The starting design is a 77-residue minibinder that lays two helices against a mostly helical surface of its target, a DUF4145 domain-containing protein. All structures here are computed models, and every binding outcome is a prediction drawn from them rather than a measurement.

Target sequence: MVSYDNTSKILQGESDRGAVLIAAAMLELGLEKLLSAKMLPSTTTKDPVFDNNGALGTFSSKIEMSYRLGLITKKQKDMFNIFRKIRNDFAHSADNISLDHSKIKDRLLAAINGHKAKDAFFNELQKAAPKLGIDANSINNDSVSIRMLFELIFGLEVEFLDIALMGVVRVKEKVA

Starting binder sequence: ETEDEAIEEFKKMLEEYEAELKEKKKEYEDAKKTSGEEEVKKTRLNGLYALFRVVVTEMRLKLLKRIRDEGNWDLSD

Backbone model:
Amino acid sequence: MVSYDNTSKILQGESDRGAVLIAAAMLELGLEKLLSAKMLPSTTTKDPVFDNNGALGTFSSKIEMSYRLGLITKKQKDMFNIFRKIRNDFAHSADNISLDHSKIKDRLLAAINGHKAKDAFFNELQKAAPKLGIDANSINNDSVSIRMLFELIFGLEVEFLDIALMGVVRVKEKVA
Amino acid sequence: ETEDEAIEEFKKMLEEYEAELKEKKKEYEDAKKTSGEEEVKKTRLNGLYALFRVVVTEMRLKLLKRIRDEGNWDLSD
Repeated sequence: MVSYDNTSKILQGESDRGAVLIAAAMLELGLEKLLSAKMLPSTTTKDPVFDNNGALGTFSSKIEMSYRLGLITKKQKDMFNIFRKIRNDFAHSADNISLDHSKIKDRLLAAINGHKAKDAFFNELQKAAPKLGIDANSINNDSVSIRMLFELIFGLEVEFLDIALMGVVRVKEKVA
Repeated sequence: ETEDEAIEEFKKMLEEYEAELKEKKKEYEDAKKTSGEEEVKKTRLNGLYALFRVVVTEMRLKLLKRIRDEGNWDLSD
């Protein structure tokens, strides 16, 4: 089971490119697990529906189908599609780009605008500031890097997929 | 039963992260007394990461307990 703490430790020490590519791969795997739990089991060890040429072989197809099957919310679908575009920017660029690049940063901030779990997290973080001996007011501006914000949101969303997996009810096989 | 196992695992993780936070707080306080600006900024950032982990784990525990008690996973609380 992948948790926020495990994903955070995996991403530490990675470049922005490495962190984005790994995070996207982990989200895609989480969606694949949800879809696999929803569908009738594969008759083979390797499920061909998830092969590169299969119906659910791409990040995009996994996002759309997960939403259409009710496994993720509309907000998650929209946010995951933005993460997919950010991943594509890092994957296709020959240049050494970063999350601080204005275009990437703007996409990330737009994707998480109004994200209730993020807002709740920052409220709790401000309340916890005395545990570090810092002023609560010092947290809500540039005290958090875009990289930290990316890691937070990615970790929360991986956790949400893990929780959703516990509640998946598999489709029923059609029989005579 | 499975939810109780996850809750216990996260409680252990929370204990570890709170210990790390205390360690990073000490490093930050020591840096403020004896070190230059760069070390103070570095130790403050390390402290913020440790604080993030504590807060995230507390929120996950709250969510798992709500699922166990109410069957509700909505994060809008």

Binder helix 1 touches target D5, K131, L132 and I134, while helix 2 covers target F121, L125 and M148 and reaches target E159 and I163. Each mutant is compared with the parent sequence, meaning the best design so far. Residues belong to the binder unless marked as the target's.

The K25N mutant has far lower predicted affinity than the parent sequence. K25, in helix 1, rests against target L132, and the shorter, polar asparagine may be a poor substitute for lysine's long aliphatic stem. The mutant cannot be placed reliably on the target, so that explanation is tentative. K25 stays.

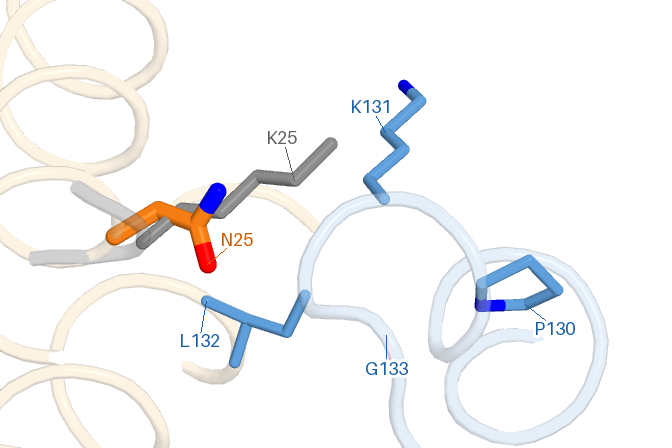
K25N beside target P130, K131, L132 and G133, with the old side chain in gray, the new one in orange and target residues in blue. Dashes in these pictures mark polar contacts in a single prediction; the discussion ignores those that don't recur across predictions.

The D77F edit is predicted to boost affinity for the target. The aspartate at the end of the C-terminal loop has no stable partner, whereas phenylalanine settles against target A117, A120 and F160. L63 also gains contact with target F160. The ring probably anchors the tail on a nonpolar patch ill suited to a carboxylate. D77F is carried forward.

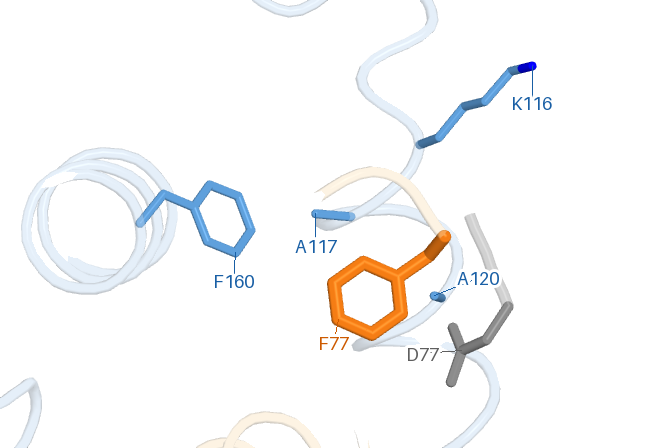
D77F with target K116, A117, A120 and F160.

E29H leaves the design about as good a binder in the model. Glutamate and histidine both only graze target L132 and G133 from helix 1, which suggests that neither contributes much at this edge of the interface. The edit is not kept.

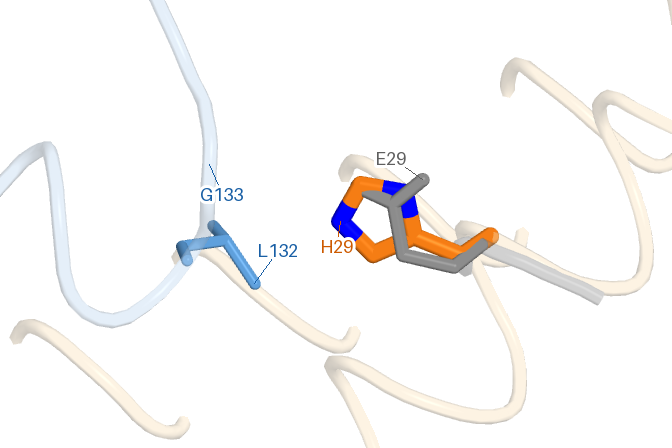
E29H with target L132 and G133.

For E3I+Y28W, the affinity prediction is an improvement over the parent sequence. Both edits lie in helix 1. Residue 3 touches target M166 before and after, while tryptophan keeps the tyrosine's contact with target I134 and adds target L132. Elsewhere, Y17 loses its contacts with target D5, and R44 its hydrogen bond to target S138. Better nonpolar coverage may outweigh those losses, though neither edit can be credited alone. Both are carried forward.

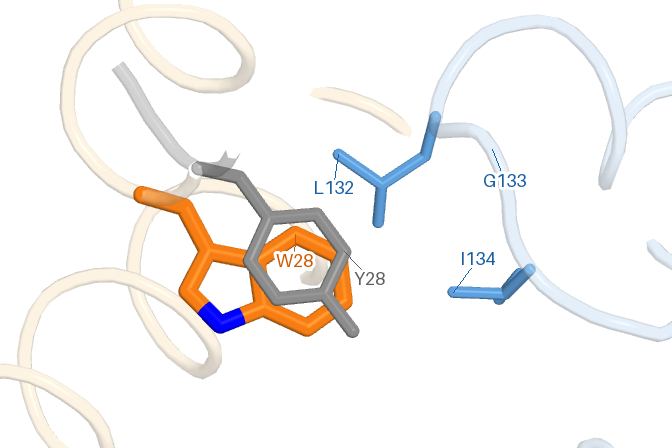
Y28W with target L132, G133 and I134.

The binder bearing F10H is expected to engage the target about as tightly as the parent sequence does. F10, in helix 1, has no consistent contact at this stage, and histidine only brushes target E159. Y17 regains its packing against target D5 without evident benefit. F10 stays.

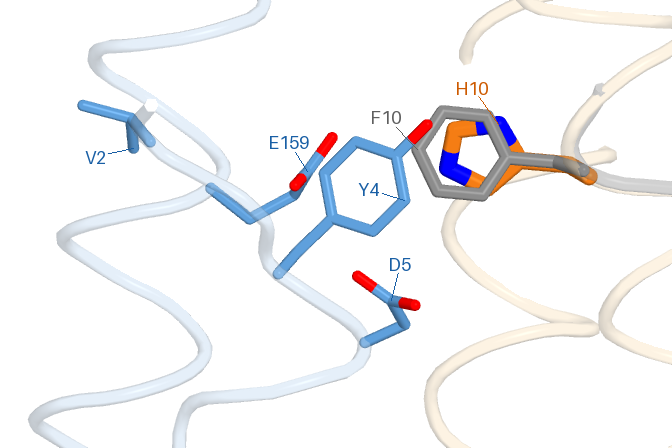
F10H with target V2, Y4, D5 and E159.

Next to the parent sequence, the R60T mutant is predicted to bind better. In helix 2, arginine forms salt bridges with target E159 and D162; threonine gives these up but still packs against target E159 and hydrogen-bonds to it. F10 now meets target M1 and E159, and Y17 recovers its hydrogen bond to target D5. Target K9 loses both a salt bridge with E20 and an unfavorable approach to R53. The smaller side chain may let the surrounding surfaces fit together better. R60T is carried forward.

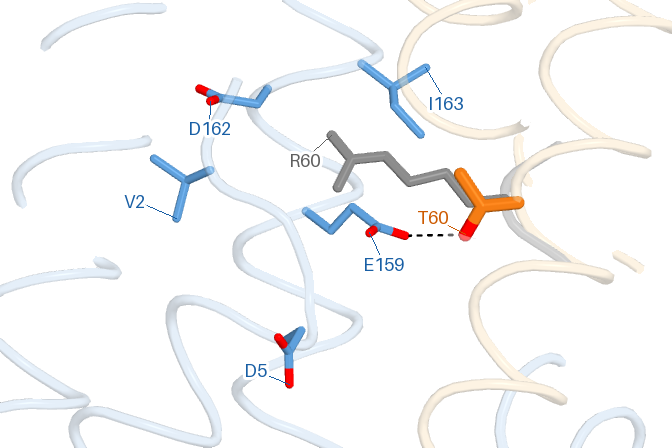
R60T with target V2, D5, E159, D162 and I163.

With E1M on the binder, computed affinity roughly matches that of the parent sequence. Either side chain at the N-terminus lies against target M1, so methionine finds no new partner, and I3 loses touch with target M166. The edit is dropped.

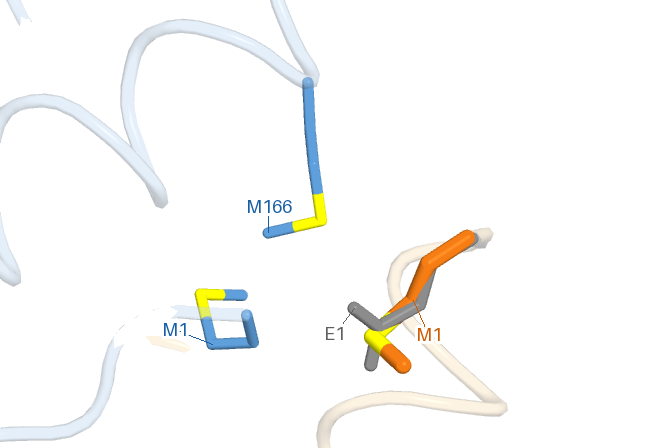
E1M with target M1 and M166.

The Y49S edit largely spares predicted affinity. From helix 2, tyrosine contacts target Q12 and M148 and hydrogen-bonds to target E151, while serine only skims target M148. L21, L45 and L48 also lose contacts, but L75 gains target A164 and F77 gains target L156, which may compensate. The parent sequence keeps Y49.

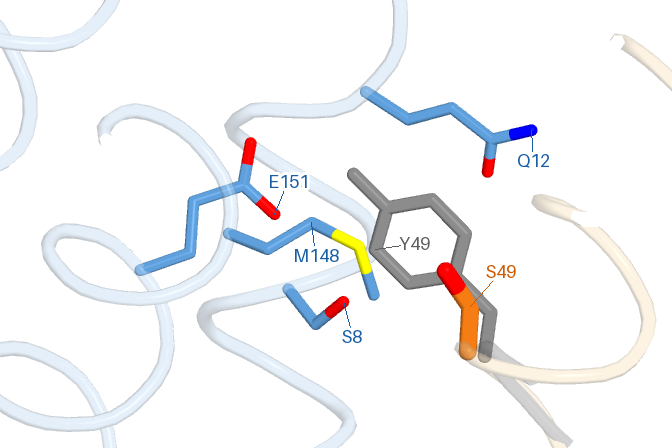
Y49S with target S8, Q12, M148 and E151.

A6I yields a binder of about equal predicted strength. Alanine in helix 1 already reaches target M166, and the larger isoleucine meets the same residue, so the extra bulk seems to add little. A6 stays.

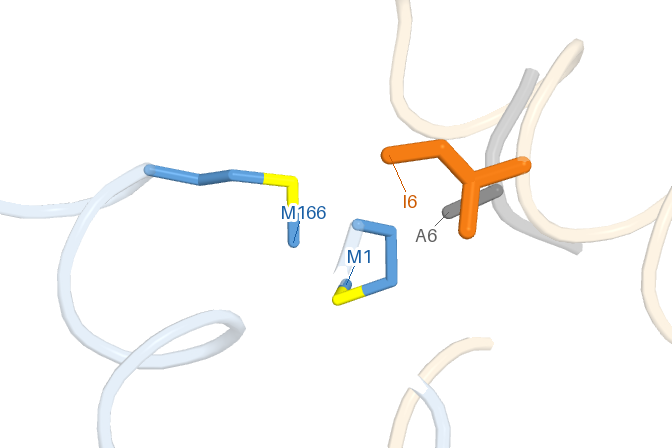
A6I with target M1 and M166.

The affinity prediction for Y17N is a gain over the parent sequence. Asparagine preserves the hydrogen bond from helix 1 to target D5 without the ring's packing. M13 now lies against target S3 and D5, and Y49 against target E151, although E58 loses its salt bridge with target K131. Removing the bulky ring plausibly helps this stretch of helix settle. Y17N is carried forward.

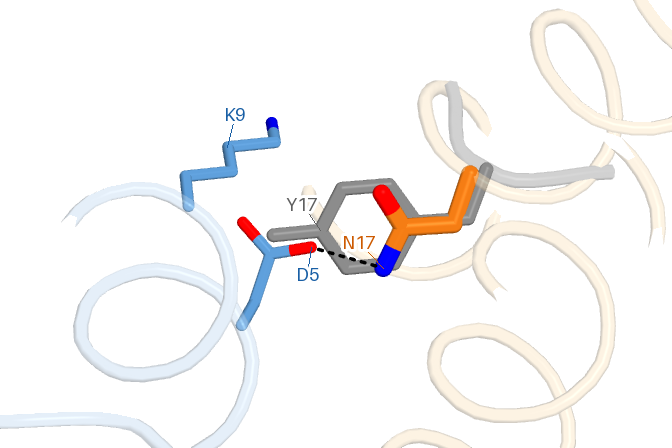
Y17N with target D5 and K9.

In the model, the binder bearing R53Y holds the target about as tightly as the parent sequence does. Both side chains reach from helix 2 to target Y4, D5, S8 and K9 and hydrogen-bond to target S8 and Q12. Tyrosine forfeits the salt bridge with target D5 but also removes a positive charge near target K9, and the two effects may cancel. R53 stays.

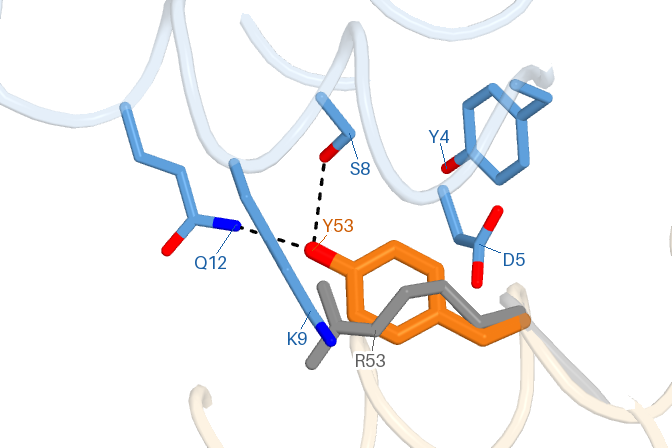
R53Y with target Y4, D5, S8, K9 and Q12.

Compared with the parent sequence, the N17S mutant is predicted to bind about equally well. Serine hardly reaches target D5 and loses the hydrogen bond. This suggests that compact size matters more at position 17 than the bond does. N17 is retained.

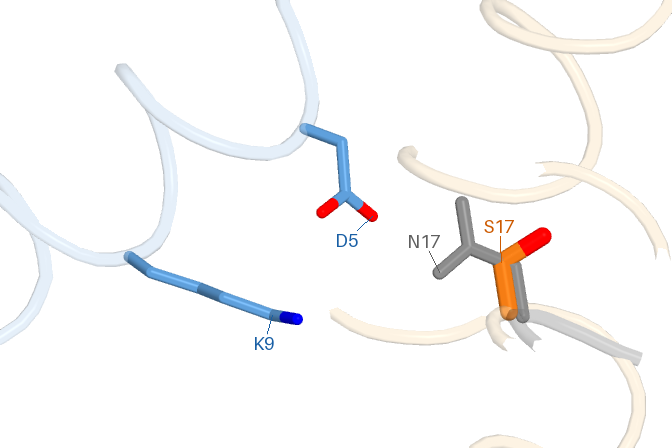
N17S with target D5 and K9.

The V56I mutant has modeled affinity on a par with the parent sequence. Valine and isoleucine both fit from helix 2 against target Y4, F121 and L156, so the site appears to accept an extra carbon without rewarding it. V56 stays.

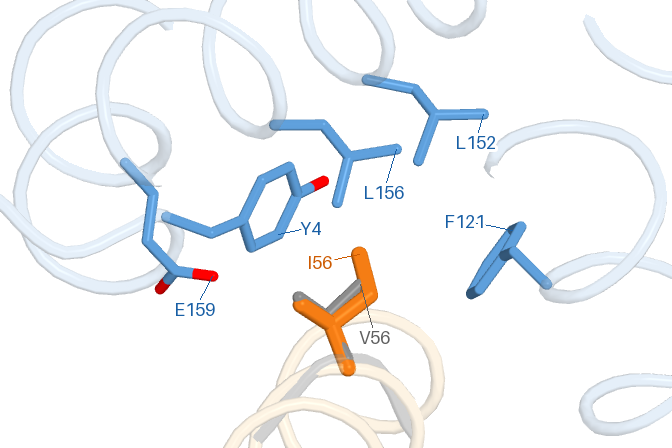
V56I with target Y4, F121, L152, L156 and E159.

The I3A edit is expected to leave affinity essentially intact. Alanine makes only glancing contact with target M166, and A6 loses that residue too, while E58 regains its salt bridge with target K131. Packing at the start of helix 1 therefore looks dispensable. The edit is not adopted.

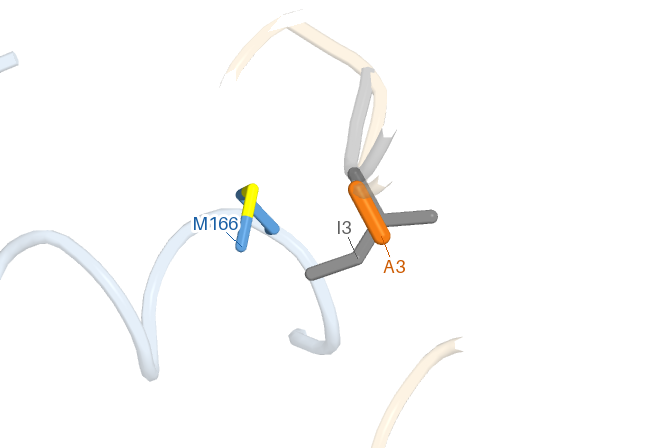
I3A with target M166.

K25H+R53Y leaves the design a comparably good binder by prediction. Histidine keeps the packing against target L132 and adds a hydrogen bond to its backbone, while tyrosine makes the same contacts as it does alone. E18 and L21 lose their hold on target K131, possibly offsetting the new bond. Neither edit is kept.

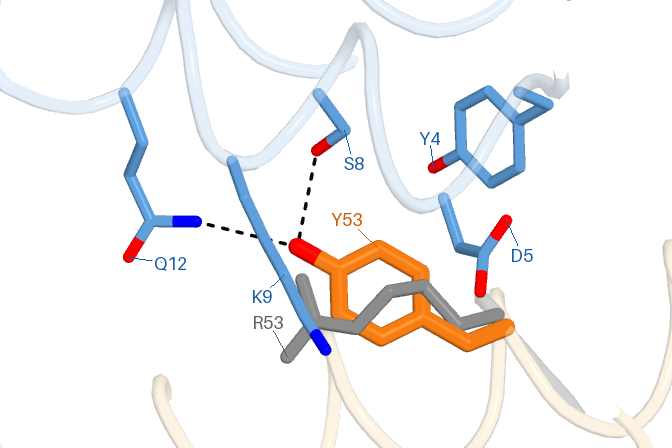
R53Y with target Y4, D5, S8, K9 and Q12.

The best design overall is E3I+Y17N+Y28W+R60T+D77F. It is predicted to bind far better than the starting design, and its interface is modeled with confidence.

Final binder sequence: ETIDEAIEEFKKMLEENEAELKEKKKEWEDAKKTSGEEEVKKTRLNGLYALFRVVVTEMTLKLLKRIRDEGNWDLSF

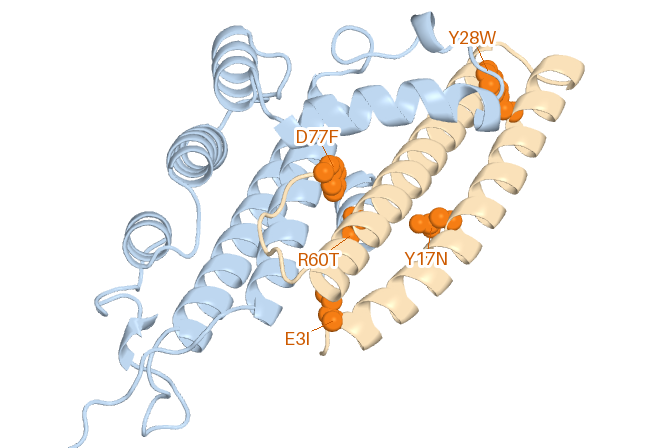
The whole final complex, with the target in pale blue, the binder in pale orange and side chains that differ from the start as orange spheres.

The predictions favor a nonpolar core with aromatic support at both ends. L48, L51, F52, V55, V56 and M59 cover the surface around target F121, L125 and M148, though only position 56 is tested, accepting valine or isoleucine. At one end, phenylalanine is preferred to aspartate at position 77, joining L63 and L75 around target F160. At the other, W28, favored together with I3, spans target L132 and I134. Position 25 appears to need a side chain that can pack against target L132, as lysine and histidine do.

Along the polar rim, the predictions favor compact residues: threonine at 60 facing target E159, and asparagine or serine at 17 facing target D5. Position 53 takes arginine or tyrosine, both hydrogen-bonding to target S8 and Q12. The choices to avoid are asparagine at 25 above all, then the bulkier tyrosine at 17 and arginine at 60. Adding nonpolar bulk at positions 1 and 6 brings no predicted gain.